# Substitutions in a minibinder against tubulin-specific chaperone A

The target was tubulin-specific chaperone A from Mucorales.

Target sequence: MPMAPDLQHIHEQLMEIAKETKAVSQKQYSADDIRQLQNKLHHIDEKYQEGIIEDKDPNNLEDDPYEHQGQAQIASELDQVHQTLHQMLARVG

Starting binder: LSLVEIYEIVMKLLSKIRKIVRKTGDVEEGVRLFKEIWEANRNNRDARQALKFQAARRLRSSRVRSSPVLRKLFSKLYEYSRRHFH

The predicted pose of the binder on its target:
């Protein structure tokens, strides 16, 4: 998988959160359990947004950070975990 | 199409719309292009969901928020996607 090293780091962190989310989903969980996972996800999302998207050279005409290899995988992974946590939170209520 | 392939296409399309609108200032043309993409994917819920999520994510970026033209564009794209998602 020819992903940039910093995207690979984000991917690995997302996989850890996804595993933790699945483990929590199989137990009787509280809203606090979900909020803790959401906080972890938000931290990684901020690293992705600010470290990957915002730090690129704005003067490079060919550099669009959203078009780098691996970006679609990261975006889809972020959205999937976000959706899973949202559904889990809705089930608590 | 896999979900990753959908995101790849959606992210490229949104980048094209951003570049057009940044160059021309024509927010309404950008909105028309987005609506055409939305309607072309009427039967693809994953594509419409990716469009919504990515419009929201771009609206969060500092480059978009600091540009009145781009902020207006992506606000309209997100609002359209939120209202028309079924």
């Amino acid at each position: 998988m020819p992903m940039a090293p910093d995207l690979q780091h984000i991917h690995e962190q997302l996989m850890e959160i996804a595993k933790e989310t699945k483990a929590v989903s199989q137990k009787q969980y509280s809203a606090d359990d979900i909020r803790q996972l959401q906080n972890k996800l938000h931290h990684i999302d901020e690293k992705y947004q600010e470290g990957i998207i915002e730090d690129k050279d704005p003067n490079n005409l060919e550099d669009d950070p959203y078009e780098h290899q691996g970006q679609a995988q990261i975006a889809s992974e972020l959205d999937q975990v976000h959706q899973t946590l949202h559904q889990m939170l809705a089930r608590v209520g | 199409l896999s979900l990753v392939e959908i995101y790849e296409i959606v992210m490229k399309l949104l980048s094209k719309i951003r570049k057009i609108v940044r160059k021309t200032g024509d927010v309404e043309e950008g909105v028309r292009l987005f609506k055409e993409i939305w309607e072309a994917n009427r039967n693809n819920r994953d594509a419409r969901q990716a469009l919504k999520f990515q419009a929201a994510r771009r609206l969060r970026s500092s480059r978009v928020r600091s540009s009145p033209v781009l902020r207006k564009l992506f606000s309209k794209l997100y609002e359209y996607s939120r209202r028309h998602f079924h």

Every structure, gain, loss and tie described here was computed rather than measured.

## Step 1: F53->S

Grafting F53->S onto the starting binder improved its predicted grip on the target. In binder helix 3, F53 had rested against target D79, whereas serine hydrogen-bonded to it. A small hydroxyl group probably made a better neighbour for that carboxylate than a hydrophobic ring. This variant became the running best.

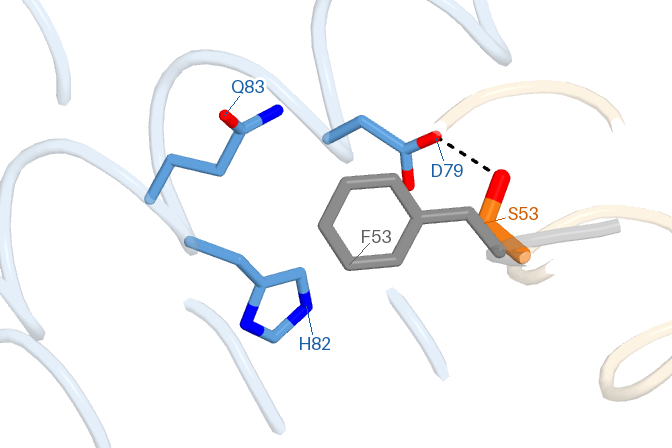
F53->S beside target D79, H82 and Q83, with the old side chain gray, the new one orange and target residues blue. Dashes in these pictures mark polar contacts in a single prediction; the text goes by what most predictions agree on, which may be fewer bonds.

## Step 2: Y7->R and R57->P

This double variant was predicted to bind far less tightly than the running best. Y7, in binder helix 1, had covered target A72, A75 and S76 and hydrogen-bonded to D79. R57, in helix 3, had formed a salt bridge with target D45 and contacted Y48, Q49 and Y66.

No reliable bound structure emerged. A charge on an alanine-rich surface or a proline within a helix could each have been responsible. Neither was kept.

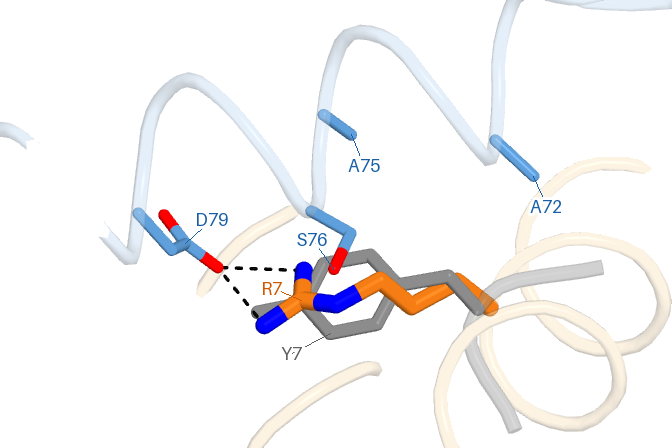
Y7->R with target A72, A75, S76 and D79.

## Step 3: Y7->Q

Versus the running best, Y7->Q bound far worse in the prediction and was dropped. The binder again could not be placed reliably, this time after changing Y7 alone. Glutamine can form hydrogen bonds, but presumably could not replace the broad ring lying across the target helix.

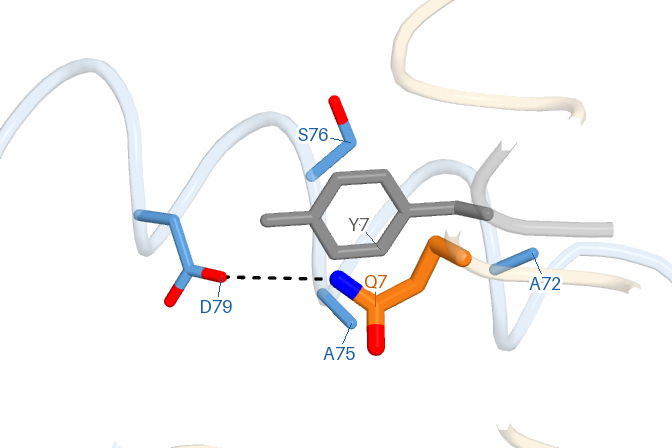
Y7->Q with target A72, A75, S76 and D79.

## Step 4: K19->R and S62->R

The binder bearing K19->R and S62->R outperformed the running best in predicted binding. Position 19, in helix 1, paired with target E67 as either lysine or arginine. In helix 4, R62 kept the backbone hydrogen bond to target E54, traded serine's other bond to it for packing, and added a salt bridge to target E50.

That new charge pair was a plausible source of the gain, although neither substitution was tested separately. Both were carried forward.

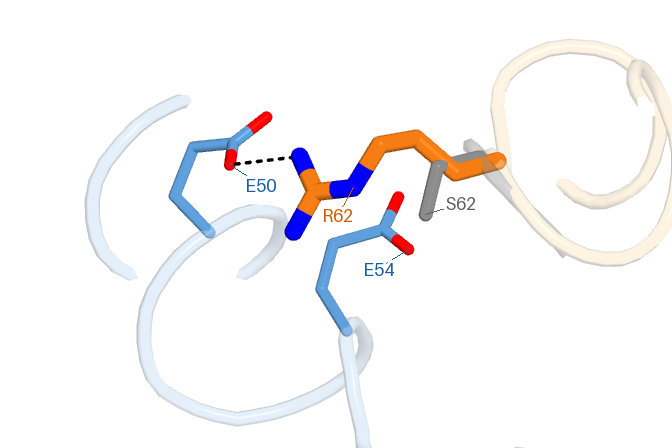
S62->R with target E50 and E54.

## Step 5: V4->F

Grafting V4->F onto the running best loosened its modelled grip, so valine stayed. Both side chains touched target A72 and Q73 from early in helix 1. The ring found no new partner and may have been too bulky, though the contacts alone did not explain the loss.

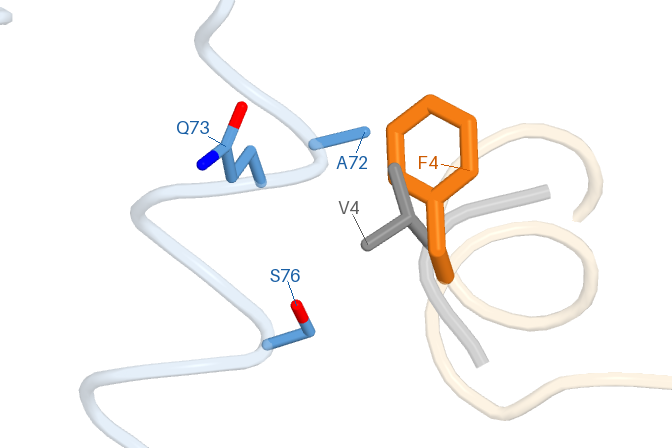
V4->F with target A72, Q73 and S76.

## Step 6: Q54->Y

Taken alone, Q54->Y was expected to make binding far weaker than in the running best. In helix 3, Q54 had only grazed target Y66, A75 and D79. Tyrosine settled against Y66, but binder R57 rearranged, losing its backbone hydrogen bond to that residue and changing how it bonded to target Q49.

The ring may have crowded this region, and a new salt bridge from binder R18 to target D64 did not compensate. Q54 was retained.

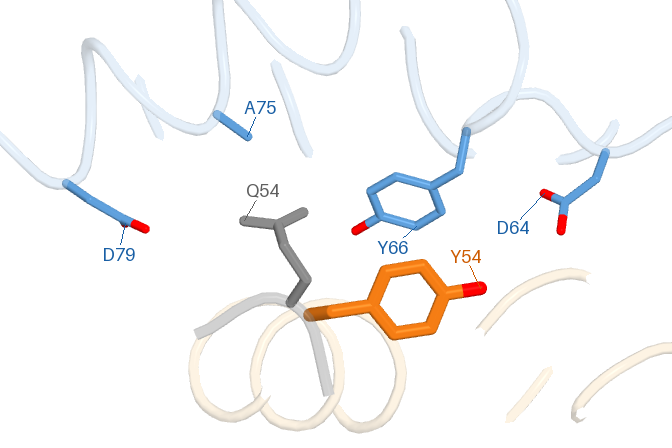
Q54->Y with target D64, Y66, A75 and D79.

## Step 7: R57->Y

Versus the running best, R57->Y was computed to bind worse. Tyrosine contacted target D45, Y48, Q49 and L78, but offered D45 a hydrogen bond in place of a salt bridge. Binder R60 and R62 also lost their bridges to target D45 and E50. Packing was apparently a poor exchange for charge pairing on this acidic surface, and arginine stayed.

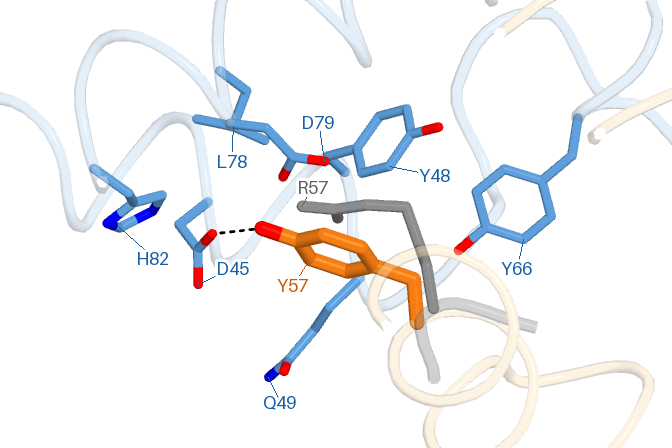
R57->Y among target residues including D45, Y48, Q49, Y66 and L78.

## Step 8: R62->P

The binder bearing R62->P underperformed the running best in the calculations and was set aside. Proline leaned on target I53 but gave up the salt bridge to E50 and the backbone hydrogen bond to E54. Having neither a charge nor a backbone NH, it was probably ill suited to these glutamates.

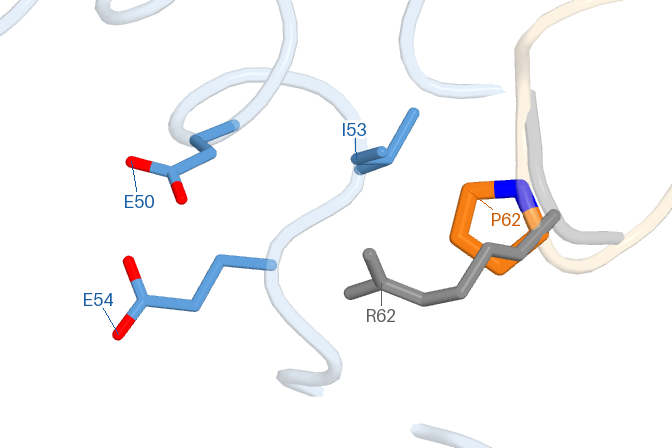
R62->P with target E50, I53 and E54.

## Step 9: R58->Y

Putting R58->Y into the running best loosened its predicted grip. This helix 3 position still lay against target Y66, but its salt bridge to target D64 became a hydrogen bond. Although binder R18 picked up a bridge to D64, the result suggested that positive charge suited position 58 better, and R58 remained.

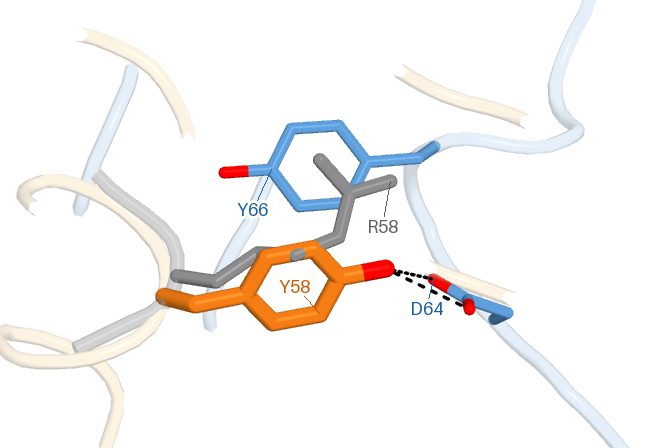
R58->Y with target D64 and Y66.

## Step 10: S61->A

Taken alone, the S61->A variant was predicted to bind far less tightly than the running best and was discarded. S61, in the loop between helices 3 and 4, had merely brushed target Q49, E54 and Y66. Alanine packed against Y66, while binder R57 and R62 lost backbone hydrogen bonds to target Y66 and E54, and binder R60 lost its bridge to target D45.

Despite new contacts, including a bridge from binder R63 to target D55, removing the hydroxyl may have unsettled the loop that positioned these arginines.

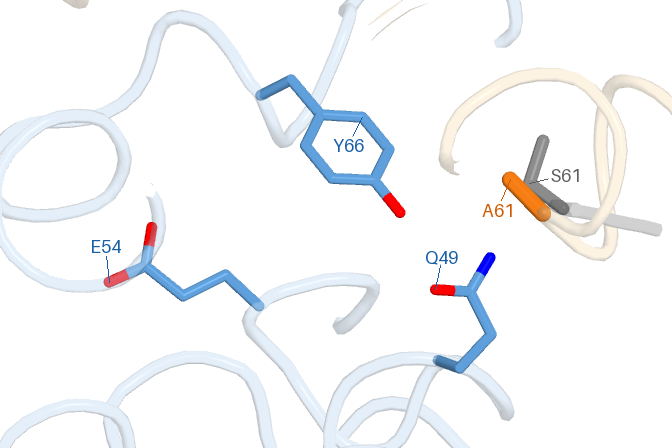
S61->A with target Q49, E54 and Y66.

## Step 11: R60->Y

Versus the running best, R60->Y bound worse in the model. At the end of helix 3, R60 had paired with both target D45 and E46 and rested on target Q49. Tyrosine only skimmed Q49, and binder R62 lost its bonds to target E50 and E54. The acidic pair seemed to favor a cation, and R60 was kept.

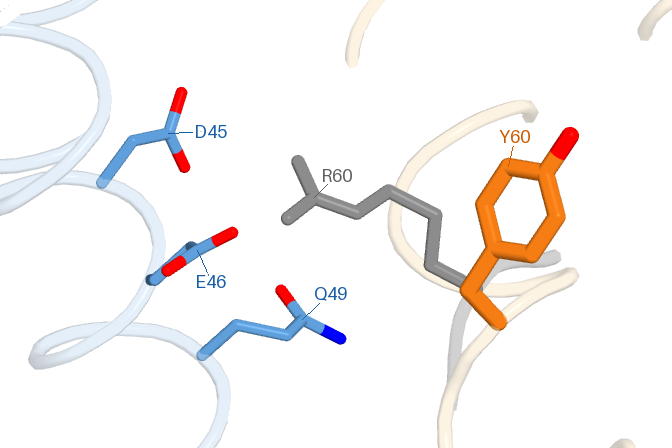
R60->Y with target D45, E46 and Q49.

## Step 12: L3->N

The binder bearing L3->N was predicted to perform much like the running best. Leucine, near the start of helix 1, had contacted target S76 and Q80, while asparagine scarcely reached S76. This peripheral packing appeared to contribute little. With nothing gained, L3 stayed.

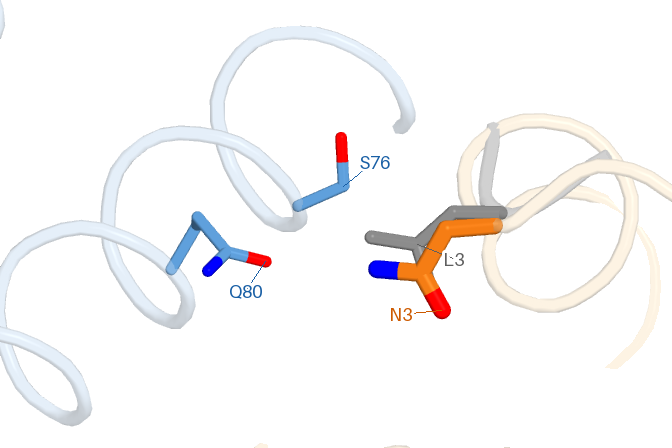
L3->N with target S76 and Q80.

## Step 13: S61->E

Grafting S61->E onto the running best improved its computed grip. Where serine had made only glancing contact, glutamate packed against target I53 and Y66 and hydrogen-bonded to Y66. Binder R63 gained a hydrogen bond to the backbone of target I53, although helix 1 lost some contacts with target L61 and D64.

Together with the alanine result, this suggested that the loop position favored a polar group, better still one with the reach to engage Y66. E61 joined the running best.

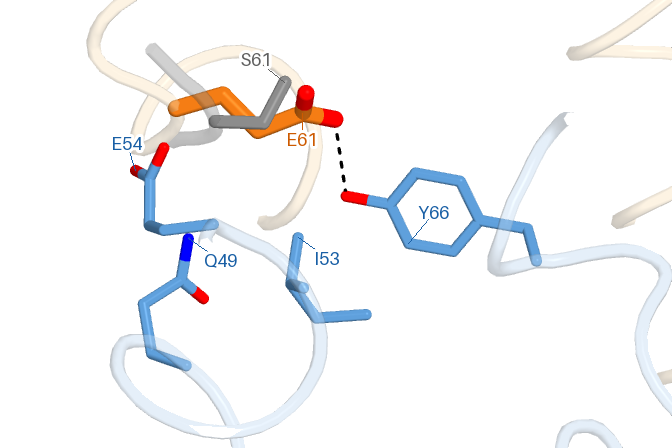
S61->E with target Q49, I53, E54 and Y66.

## Step 14: R18->Q and R63->L

This double variant was expected to bind about as tightly as the running best and was not adopted. In helix 1, R18 had hardly touched target Y66. In helix 4, R63 had bonded to the backbone of target I53 and E54, but sat near the like charge of target K56.

Neither replacement held a steady contact, and the salt bridges from binder R60 to target E46 and from binder R62 to target E50 disappeared. Relief of repulsion and new contacts elsewhere may have offset these losses, or the lost bonds may have mattered little.

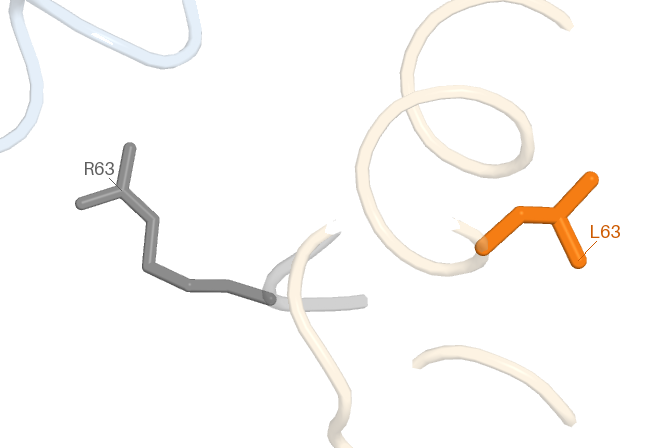
R63->L, with the old binder laid onto the new pose and no target residue near enough to draw.

## Step 15: Y7->H and R60->S

Versus the running best, Y7->H with R60->S was modelled to bind far worse, and both were rejected. Histidine preserved the hydrogen bond to target D79 but no longer packed against it, and binder V4 and M11 lost contact with target A72 and A75, respectively. Serine gave up the bridges to target D45 and E46. Both positions had been sensitive earlier, so either could have driven the loss.

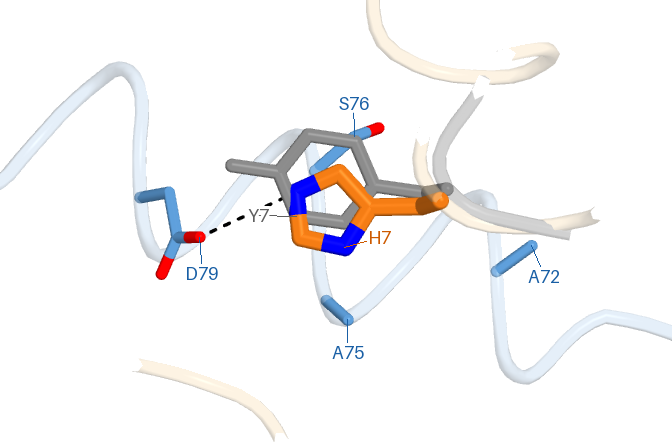
Y7->H with target A72, A75, S76 and D79.

## Step 16: S53->Y and E61->F

The binder bearing S53->Y and E61->F underperformed the running best in predicted binding, so neither was kept. Y53 contacted target D79, H82 and Q83, hydrogen-bonding to Q83 instead of D79. F61 lay against target I53, P65 and Y66 without glutamate's hydrogen bond to Y66. The added packing perhaps failed to repay the lost polar contacts, though the two effects could not be separated.

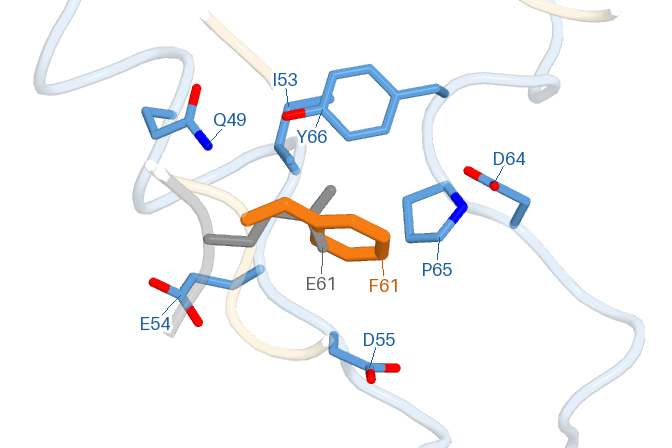
E61->F among target residues including I53, P65 and Y66.

## The final design and what the target favors

The best design came from step 13 and carried K19->R, F53->S, S61->E and S62->R. It was predicted to bind far better than the start, with a confidently modelled interface.

Final binder: LSLVEIYEIVMKLLSKIRRIVRKTGDVEEGVRLFKEIWEANRNNRDARQALKSQAARRLRERRVRSSPVLRKLFSKLYEYSRRHFH

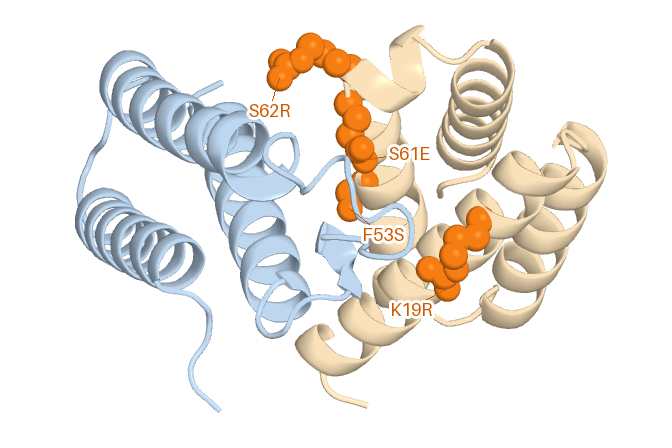
The final complex, with the target pale blue, the binder pale orange and side chains that differ from the start as orange spheres.

On binder helix 1, the predictions favored tyrosine at 7, covering target A72, A75 and S76 while bonding to D79, and a compact valine at 4. Facing the target's acidic patches, they favored arginines at binder 57 and 60 for D45 and E46, at 58 near D64 and Y66, and at 62 for E50 and E54. They also favored well-placed polar groups: serine at binder 53 for target D79, and glutamate at binder 61 for target Y66.

Binder positions 3, 18 and 63 tolerated the changes tried. The predictions argued against replacing Y7, placing alanine at 61 or proline at 62, and putting aromatic rings at 4, 53, 54, 57, 58 or 60, even where a ring added packing.